Changing an antibody Fv against a MoaD/ThiS family protein

The target is a MoaD/ThiS family protein from the TACK group.

Target sequence: MICVDVRIIGLRRVSEKELYKICVESYNTVSDVIKIIESKLGYRFNLDEIMIVCNDKQVYVEETLPSSCENLVIFPLALGG

Starting Fv, numbered sequentially along each chain: VH: EVKLVESEGGLVQPGSSMKFSCTASGFSISNDWMAWVRQVPGKGLEWVANINPKGSSTDYLDSLKSRFIISRDNAKNILYLQMSSLKSEDTATYYCARSLGGIIFSYWGQGTTLTVSS VL: DIVMTQSQKFMSTSVGDRVSVTCKASQNIDIYLAWYQQKPGQSPKALIYSASYRASGVPDRFTGSGSGTDFTLTINNVQSEDLAYFCQQPSRKSYTFGGGTKLEIK

The predicted pose of the binder on its target:
Amino acid sequence: MICVDVRIIGLRRVSEKELYKICVESYNTVSDVIKIIESKLGYRFNLDEIMIVCNDKQVYVEETLPSSCENLVIFPLALGG
Amino acid sequence: EVKLVESEGGLVQPGSSMKFSCTASGFSISNDWMAWVRQVPGKGLEWVANINPKGSSTDYLDSLKSRFIISRDNAKNILYLQMSSLKSEDTATYYCARSLGGIIFSYWGQGTTLTVSS
Amino acid sequence: DIVMTQSQKFMSTSVGDRVSVTCKASQNIDIYLAWYQQKPGQSPKALIYSASYRASGVPDRFTGSGSGTDFTLTINNVQSEDLAYFCQQPSRKSYTFGGGTKLEIK
């Protein structure tokens, strides 16, 4: 079981100080973590409008969550292009 | 140790062409957006170009689009910048960078200096 | 292009001081601002993403704040190697940088 602290930056409905501790199995993907966060927020991310960063390195939704990833940050990319 | 090392710069005349390479060691660039950023004496920092992990999507500072080509060779772990029709205003220190989304420059190379002067 | 203005090109300070570096965007960029540090003879180093998030390994004496058009990098306990700071907007194409602020350490 791998646990990661998730922060969301730049979403108006969520304080950027709010941390979400998400625990998944070692075979779970970044997408699985994103889906859990979406469920907790009642909100669907547009994946074209965010980037997902693990310890200063960009990760993608299809990747298995790295076991070394202690902090996962969701950054919005743009205000509209 | 993670490193990005740009090829040797130089002094060239206006109208010349030049190609920089950036060799990564200690990590693979295959999954990273990469970018070139230049530091112009007296004017500061300026984004030049970015390229996605696969090399299928590139973008450029509009004024450079017709003269500069970013490319990558993931098997060799090298990023490139081909520059043509060089002008005096292209005089700068050029940095390759590992990037977040191509737009935030999370890790920078050591830099290489191009001087374009008659 | 969005113009990023760092109105103070040089700031005098002393080791141990608290200093605030400001950056102003020509239009609203929400929280989409990054800060970089550059020491003499070195390449820039990322400090802050998205106005306030510290990059990995950056000490908590660096604090970013602001949104919209007005942004501040606060540096507590200034050290002799803290020299030049640049803001950058990654929100709109050209992803423009400020002109930089150099600390002059007494």

All structures and outcomes here are computed rather than measured, so real binding may differ.

Problem: Is heavy-chain S57T predicted to harm or help the complex?

Solution: Harm it, so the parent stays. Ser57 in CDR-H2 has no stable contact with the target, yet with threonine the Fv cannot be placed reliably. The contacts do not explain why.

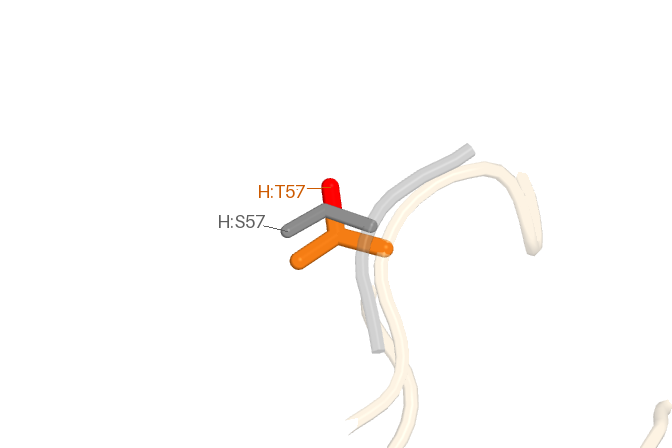
Heavy-chain S57T, with the old side chain gray and the new one orange; target residues, blue in close-ups, are too distant to appear. In every panel, a dashed line is a polar contact in that particular model; the text goes by what most predictions agree on, which may be fewer bonds.

Problem: Would dropping heavy-chain S106D with light-chain D30I+Y49R+Y53E mean missing a better predicted binder?

Solution: No, drop it; predicted binding declines and the pose becomes uncertain. In the parent, light-chain Tyr49 rests against target Asp56 and Phe75, and light-chain Tyr53 against target Arg7 and Val73. Charged replacements may suit this partly hydrophobic patch poorly. Heavy-chain Ser106 grazes target Asp56, so an aspartate there could also be repelled.

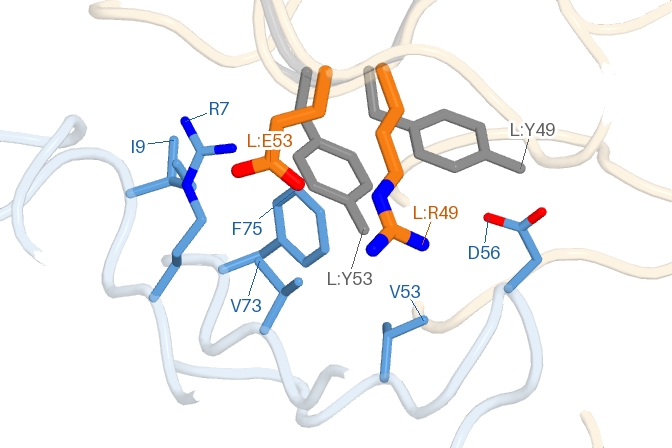
Light-chain Y49R+Y53E laid onto the parent's pose, with target Arg7, Asp56, Val73 and Phe75.

Problem: Does heavy-chain G101A with light-chain Y49L+A55P reduce predicted binding?

Solution: Yes, it does, and we keep the parent. There, heavy-chain Gly101 makes a backbone hydrogen bond to target Gln58, and light-chain Ala55 brushes target Asp56. The variant has no dependable pose. Losing the light-chain Tyr49 ring or stiffening CDR-L2 with proline might be responsible.

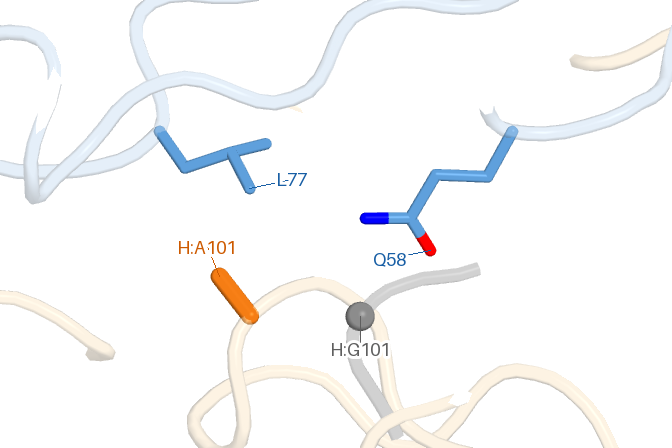
Heavy-chain G101A beside target Gln58 and Leu77.

Problem: Is heavy-chain N31I+G101K with light-chain Y32F expected to bind less well than the parent?

Solution: No, it is predicted to bind better and becomes the parent. Heavy-chain Ile31 in CDR-H1 makes a backbone hydrogen bond to target Tyr60, which asparagine only skimmed. Light-chain Phe32 in CDR-L1 keeps target Pro76 and Ala78 and adds Leu77, a nonpolar stretch suited to a plain ring. Heavy-chain Lys101 gives up the bond to target Gln58 and just reaches Met51 and Leu77.

Nearby, heavy-chain Leu100 and Ile103 gain packing on target Gln58 and Met51, respectively. There are apparent costs: heavy-chain Arg98 now sits near the similarly charged target Lys57, light-chain Ile31 leaves target Ile9 and Gly10, and light-chain Tyr49 stops pressing on target Asp56. No single change can take the credit.

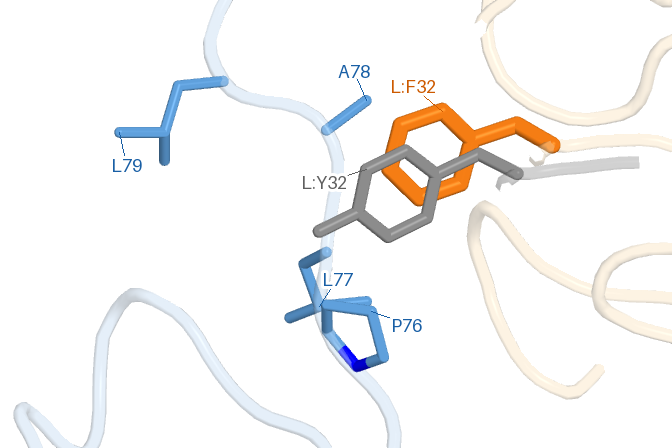
Light-chain Y32F with target Pro76, Leu77, Ala78 and Leu79.

Problem: Is light-chain Y53A harmful or helpful to the modelled complex?

Solution: Very harmful, so the parent stands. Tyr53 in CDR-L2 covers target Val73 and Phe75, and alanine leaves no trustworthy pose. This parent seems to depend on the tyrosine.

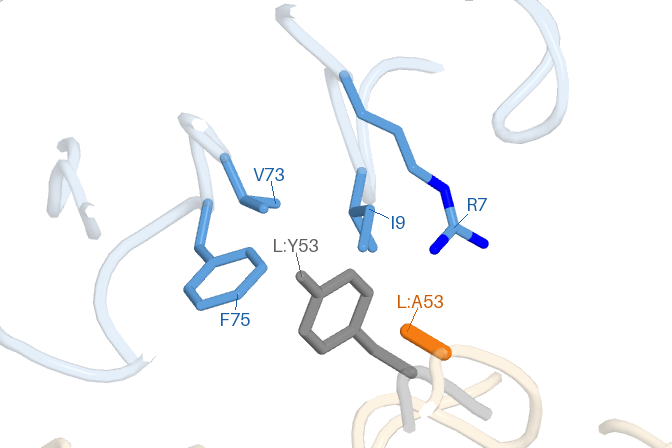
Light-chain Y53A with target Arg7, Ile9, Val73 and Phe75.

Problem: Suppose we drop heavy-chain D32P+I104G with light-chain Y53A. Do we miss a better predicted binder?

Solution: No, drop it; predicted binding falls sharply and no clear pose emerges. Besides the light-chain tyrosine, it removes the salt bridge from heavy-chain Asp32 to target Lys57. Heavy-chain Ile104 has no lasting contact to lose. The individual effects cannot be separated here.

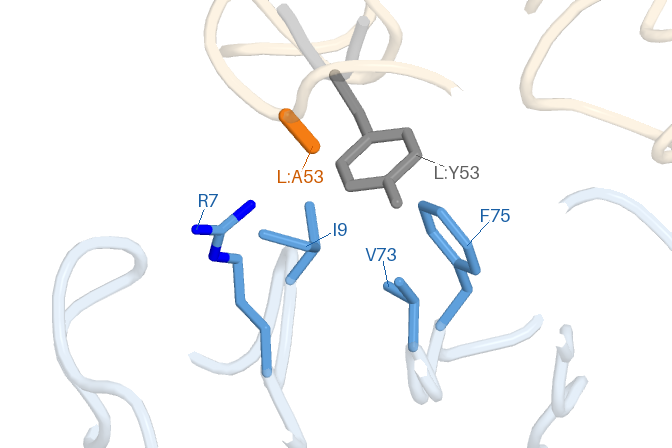
Light-chain Y53A in this combination, near target Arg7, Ile9, Val73 and Phe75.

Problem: Does light-chain Y53F reduce computed binding?

Solution: Yes, greatly, and it is set aside. Phenylalanine keeps the ring that meets target Val73 and Phe75, yet the pose is uncertain. The hydroxyl may matter in this parent, but no contact shows how.

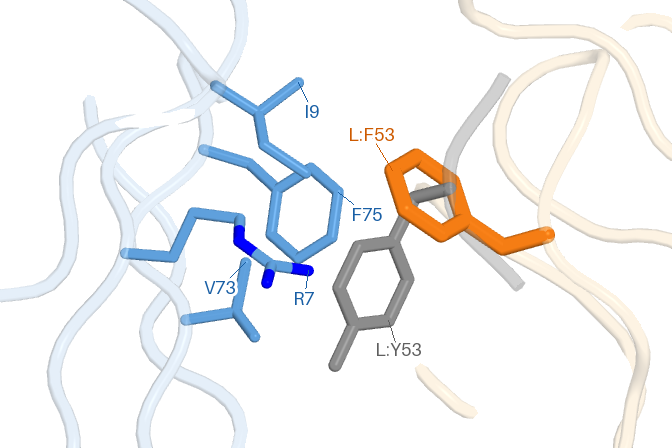
Light-chain Y53F facing target Arg7, Ile9, Val73 and Phe75.

Problem: Is heavy-chain D32P+R98Y with light-chain Y53A+S94T predicted to bind less well than the parent?

Solution: No, better, and all four changes carry forward. Heavy-chain Tyr98 in CDR-H3 lies against target Lys57 and hydrogen bonds to the Gln58 backbone, replacing an arginine that probably repelled that lysine. Heavy-chain Val2 also meets target Lys57, while heavy-chain Tyr107 bonds to the target Asn55 backbone and leans on Asp56.

Heavy-chain Pro32 forfeits the salt bridge and only grazes target Gln58. Light-chain Ala53 sits against target Ile9 and Phe75, and light-chain position 94 still has no stable contact. Why is Y53A tolerable now? Perhaps the added contacts on target Asn55 through Gln58 make that tyrosine dispensable.

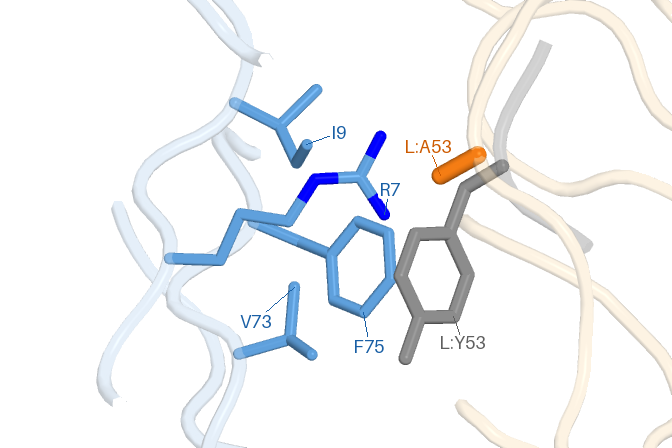
Light-chain Y53A in this variant, with target Arg7, Ile9, Val73 and Phe75.

Problem: Is heavy-chain F27L+Y107I with light-chain F32G expected to be harmful or helpful?

Solution: Harmful, so we retain the parent. Light-chain Gly32 has no side chain to cover target Pro76 through Ala78. Heavy-chain Ile107 meets target Lys57 instead of Asn55 and Asp56, and lacks a hydrogen-bonding hydroxyl. Heavy-chain position 27 skims target Lys57 either way. New packing elsewhere apparently cannot compensate, especially as heavy-chain Ile31 loses its bond to target Tyr60 and heavy-chain Leu100 leaves target Lys57 and Gln58.

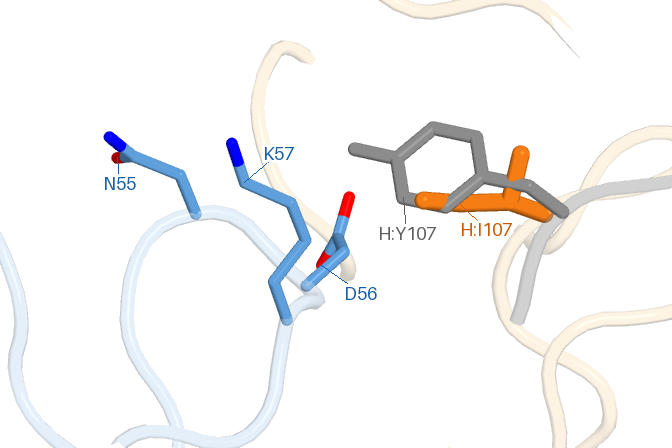
Heavy-chain Y107I beside target Asn55, Asp56 and Lys57.

Problem: If we leave out heavy-chain Y98F with light-chain Y49K+S91G+R92S, do we lose a better predicted binder?

Solution: No, leave it out; predicted binding declines steeply, with no reliable pose. Two hydrogen-bonding groups disappear: the heavy-chain Tyr98 hydroxyl near the target Gln58 backbone, and light-chain Tyr49, which in this parent bonds to target Asp56. Either loss could matter. So could the CDR-L3 changes, where Ser91 brushes target Ala78 and light-chain Arg92 rests on target Gly81.

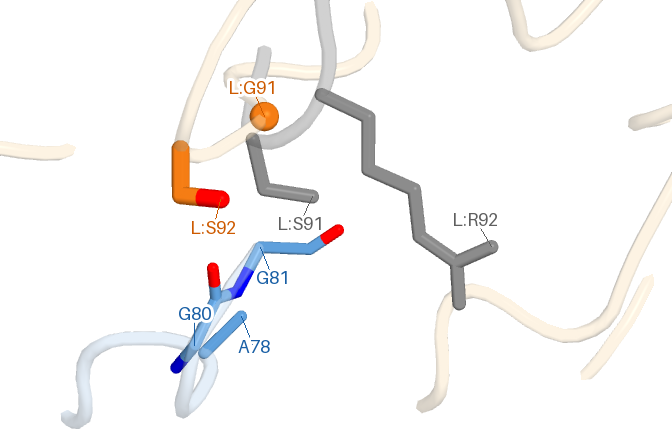
Light-chain S91G+R92S laid onto the parent's pose, with target Ala78, Gly80 and Gly81.

Problem: Does heavy-chain I104G reduce modelled binding?

Solution: No, modelled binding increases greatly, making this the parent. Neither residue holds a contact with the target, and light-chain Ser56 even loses a hydrogen bond to target Asp56, so the contacts do not explain the gain. Glycine might let CDR-H3 settle with less strain.

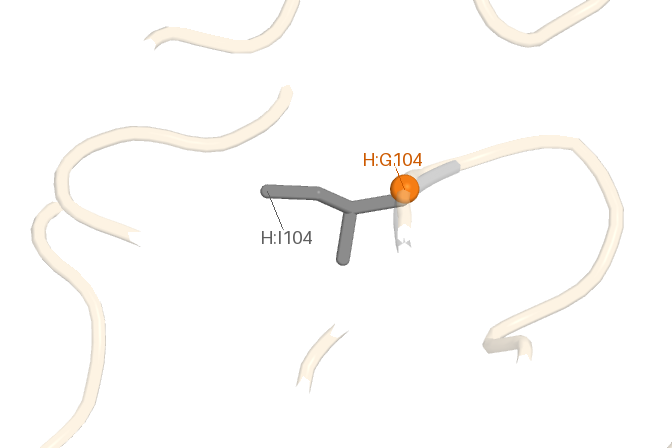
Heavy-chain I104G, with no target residue near enough to draw.

Problem: Is heavy-chain Y107T with light-chain F32I+Y49W+S91G expected to bind less well than the parent?

Solution: Yes, far less well, and it is not kept. Heavy-chain Thr107 and light-chain Ile32 and Gly91 all lose steady touch with the target, plausibly because they are smaller. Light-chain Trp49 keeps target Phe75 but loses Asp56. Despite new CDR-H3 contacts with target Ala78 and Leu79, heavy-chain Leu100 comes away from target Met51, Asp56 and Lys57.

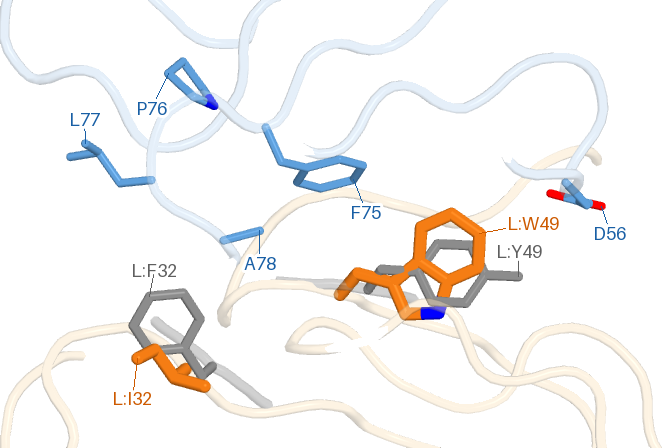
Light-chain F32I+Y49W with target Asp56 and Phe75 through Ala78.

Problem: Does heavy-chain S30K+Y98R with light-chain A53Y harm or help the predicted complex?

Solution: It harms it badly, and the parent stays. Light-chain Tyr53 adds target Arg7 and Val73 to alanine's contacts, while heavy-chain position 30 remains uninvolved. But heavy-chain Arg98 loses target Lys57 and Gln58, merely grazing Asp56. Heavy-chain Tyr107 releases target Asn55 and Asp56, and light-chain Tyr49 loses its hydrogen bond. Broader CDR-L2 packing seems unable to repay these losses.

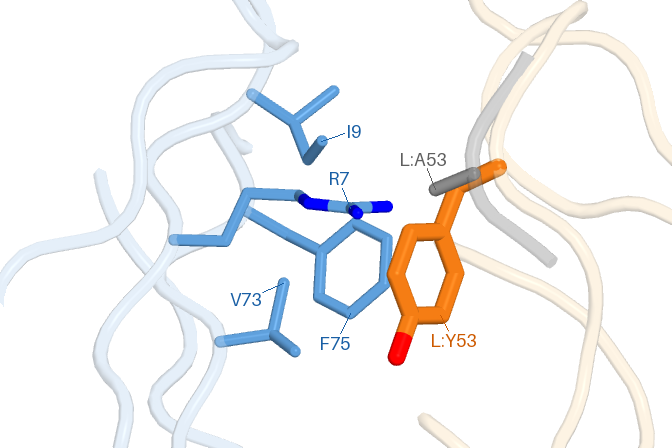
Light-chain A53Y with target Arg7, Ile9, Val73 and Phe75.

Problem: Would discarding heavy-chain L100I+I103V with light-chain S50N cost us a better predicted binder?

Solution: No, discard it; predicted binding is much weaker. Heavy-chain Ile100 keeps target Met51, Val53 and Asp56 but misses Lys57 and Gln58. Heavy-chain Val103 keeps target Met51 and Phe75 but misses Leu77. Light-chain Asn50 meets target Phe75 as serine does. Branching and length in CDR-H3 appear to matter even when the chemistry is conserved.

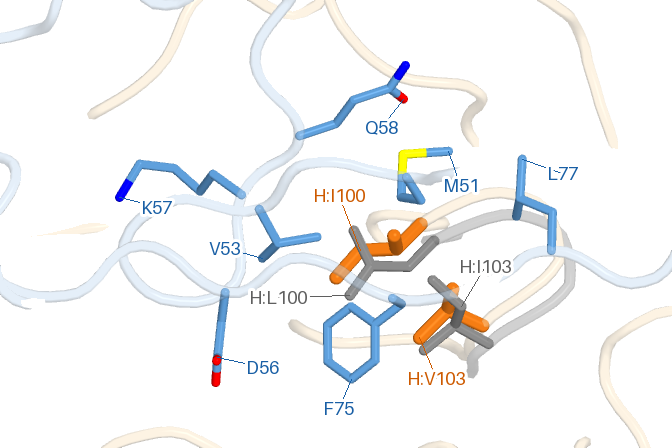
Heavy-chain L100I+I103V among target Met51, Val53, Asp56, Lys57, Gln58, Phe75 and Leu77.

Problem: Does heavy-chain Y98R alone reduce predicted binding?

Solution: Yes, severely, so tyrosine stays. Without the ring against target Lys57 and the bond to the Gln58 backbone, no convincing pose remains. This variant isolates the position, and suggests that an arginine beside a lysine is a poor substitute for those contacts.

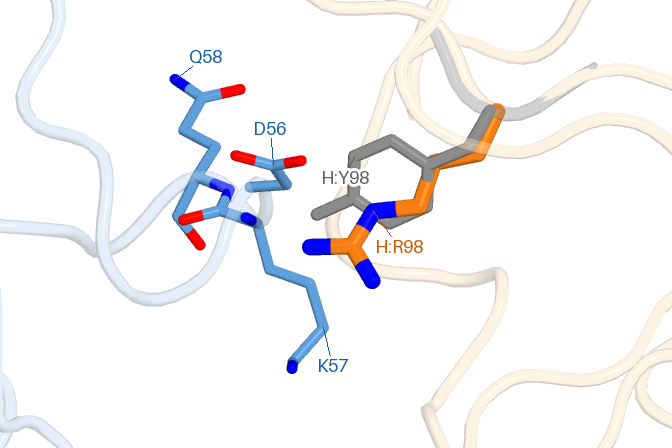
Heavy-chain Y98R laid onto the parent's pose, with target Asp56, Lys57 and Gln58.

The best design carries heavy-chain N31I+D32P+R98Y+G101K+I104G and light-chain Y32F+Y53A+S94T. It is predicted to bind far better than the start, with a confidently modelled interface.

Final sequence: VH: EVKLVESEGGLVQPGSSMKFSCTASGFSISIPWMAWVRQVPGKGLEWVANINPKGSSTDYLDSLKSRFIISRDNAKNILYLQMSSLKSEDTATYYCAYSLKGIGFSYWGQGTTLTVSS VL: DIVMTQSQKFMSTSVGDRVSVTCKASQNIDIFLAWYQQKPGQSPKALIYSASARASGVPDRFTGSGSGTDFTLTINNVQSEDLAYFCQQPSRKTYTFGGGTKLEIK

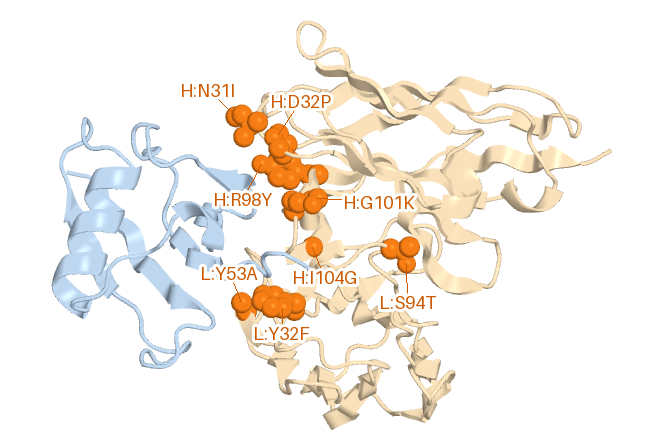
The final complex, with the target pale blue, the binder pale orange and side chains that differ from the start as orange spheres.

What, then, does this target want? The predictions favor tyrosines that both pack and hydrogen bond along target Asn55 through Gln58: heavy-chain Tyr98 most clearly, with heavy-chain Tyr107 and light-chain Tyr49. They also favor well-fitted nonpolar side chains: heavy-chain Leu100 and Ile103 over target Met51, Val53, Phe75 and Leu77, and light-chain Phe32 on target Pro76 through Ala78. Hydrogen bonds from heavy-chain Ile31 to target Tyr60, light-chain Ser52 to target Glu16, and heavy-chain Ser106 and light-chain Ser56 to target Asp56 round out the site.

Glycine is favored over isoleucine at heavy-chain 104 despite making no steady contact, while alanine at light-chain 53 succeeds only in designs with heavy-chain Tyr98. The predictions argue against a positive charge beside target Lys57 and, on evidence from combined changes, against replacing the contacting aromatics or reshaping the hydrophobic contacts of CDR-H3.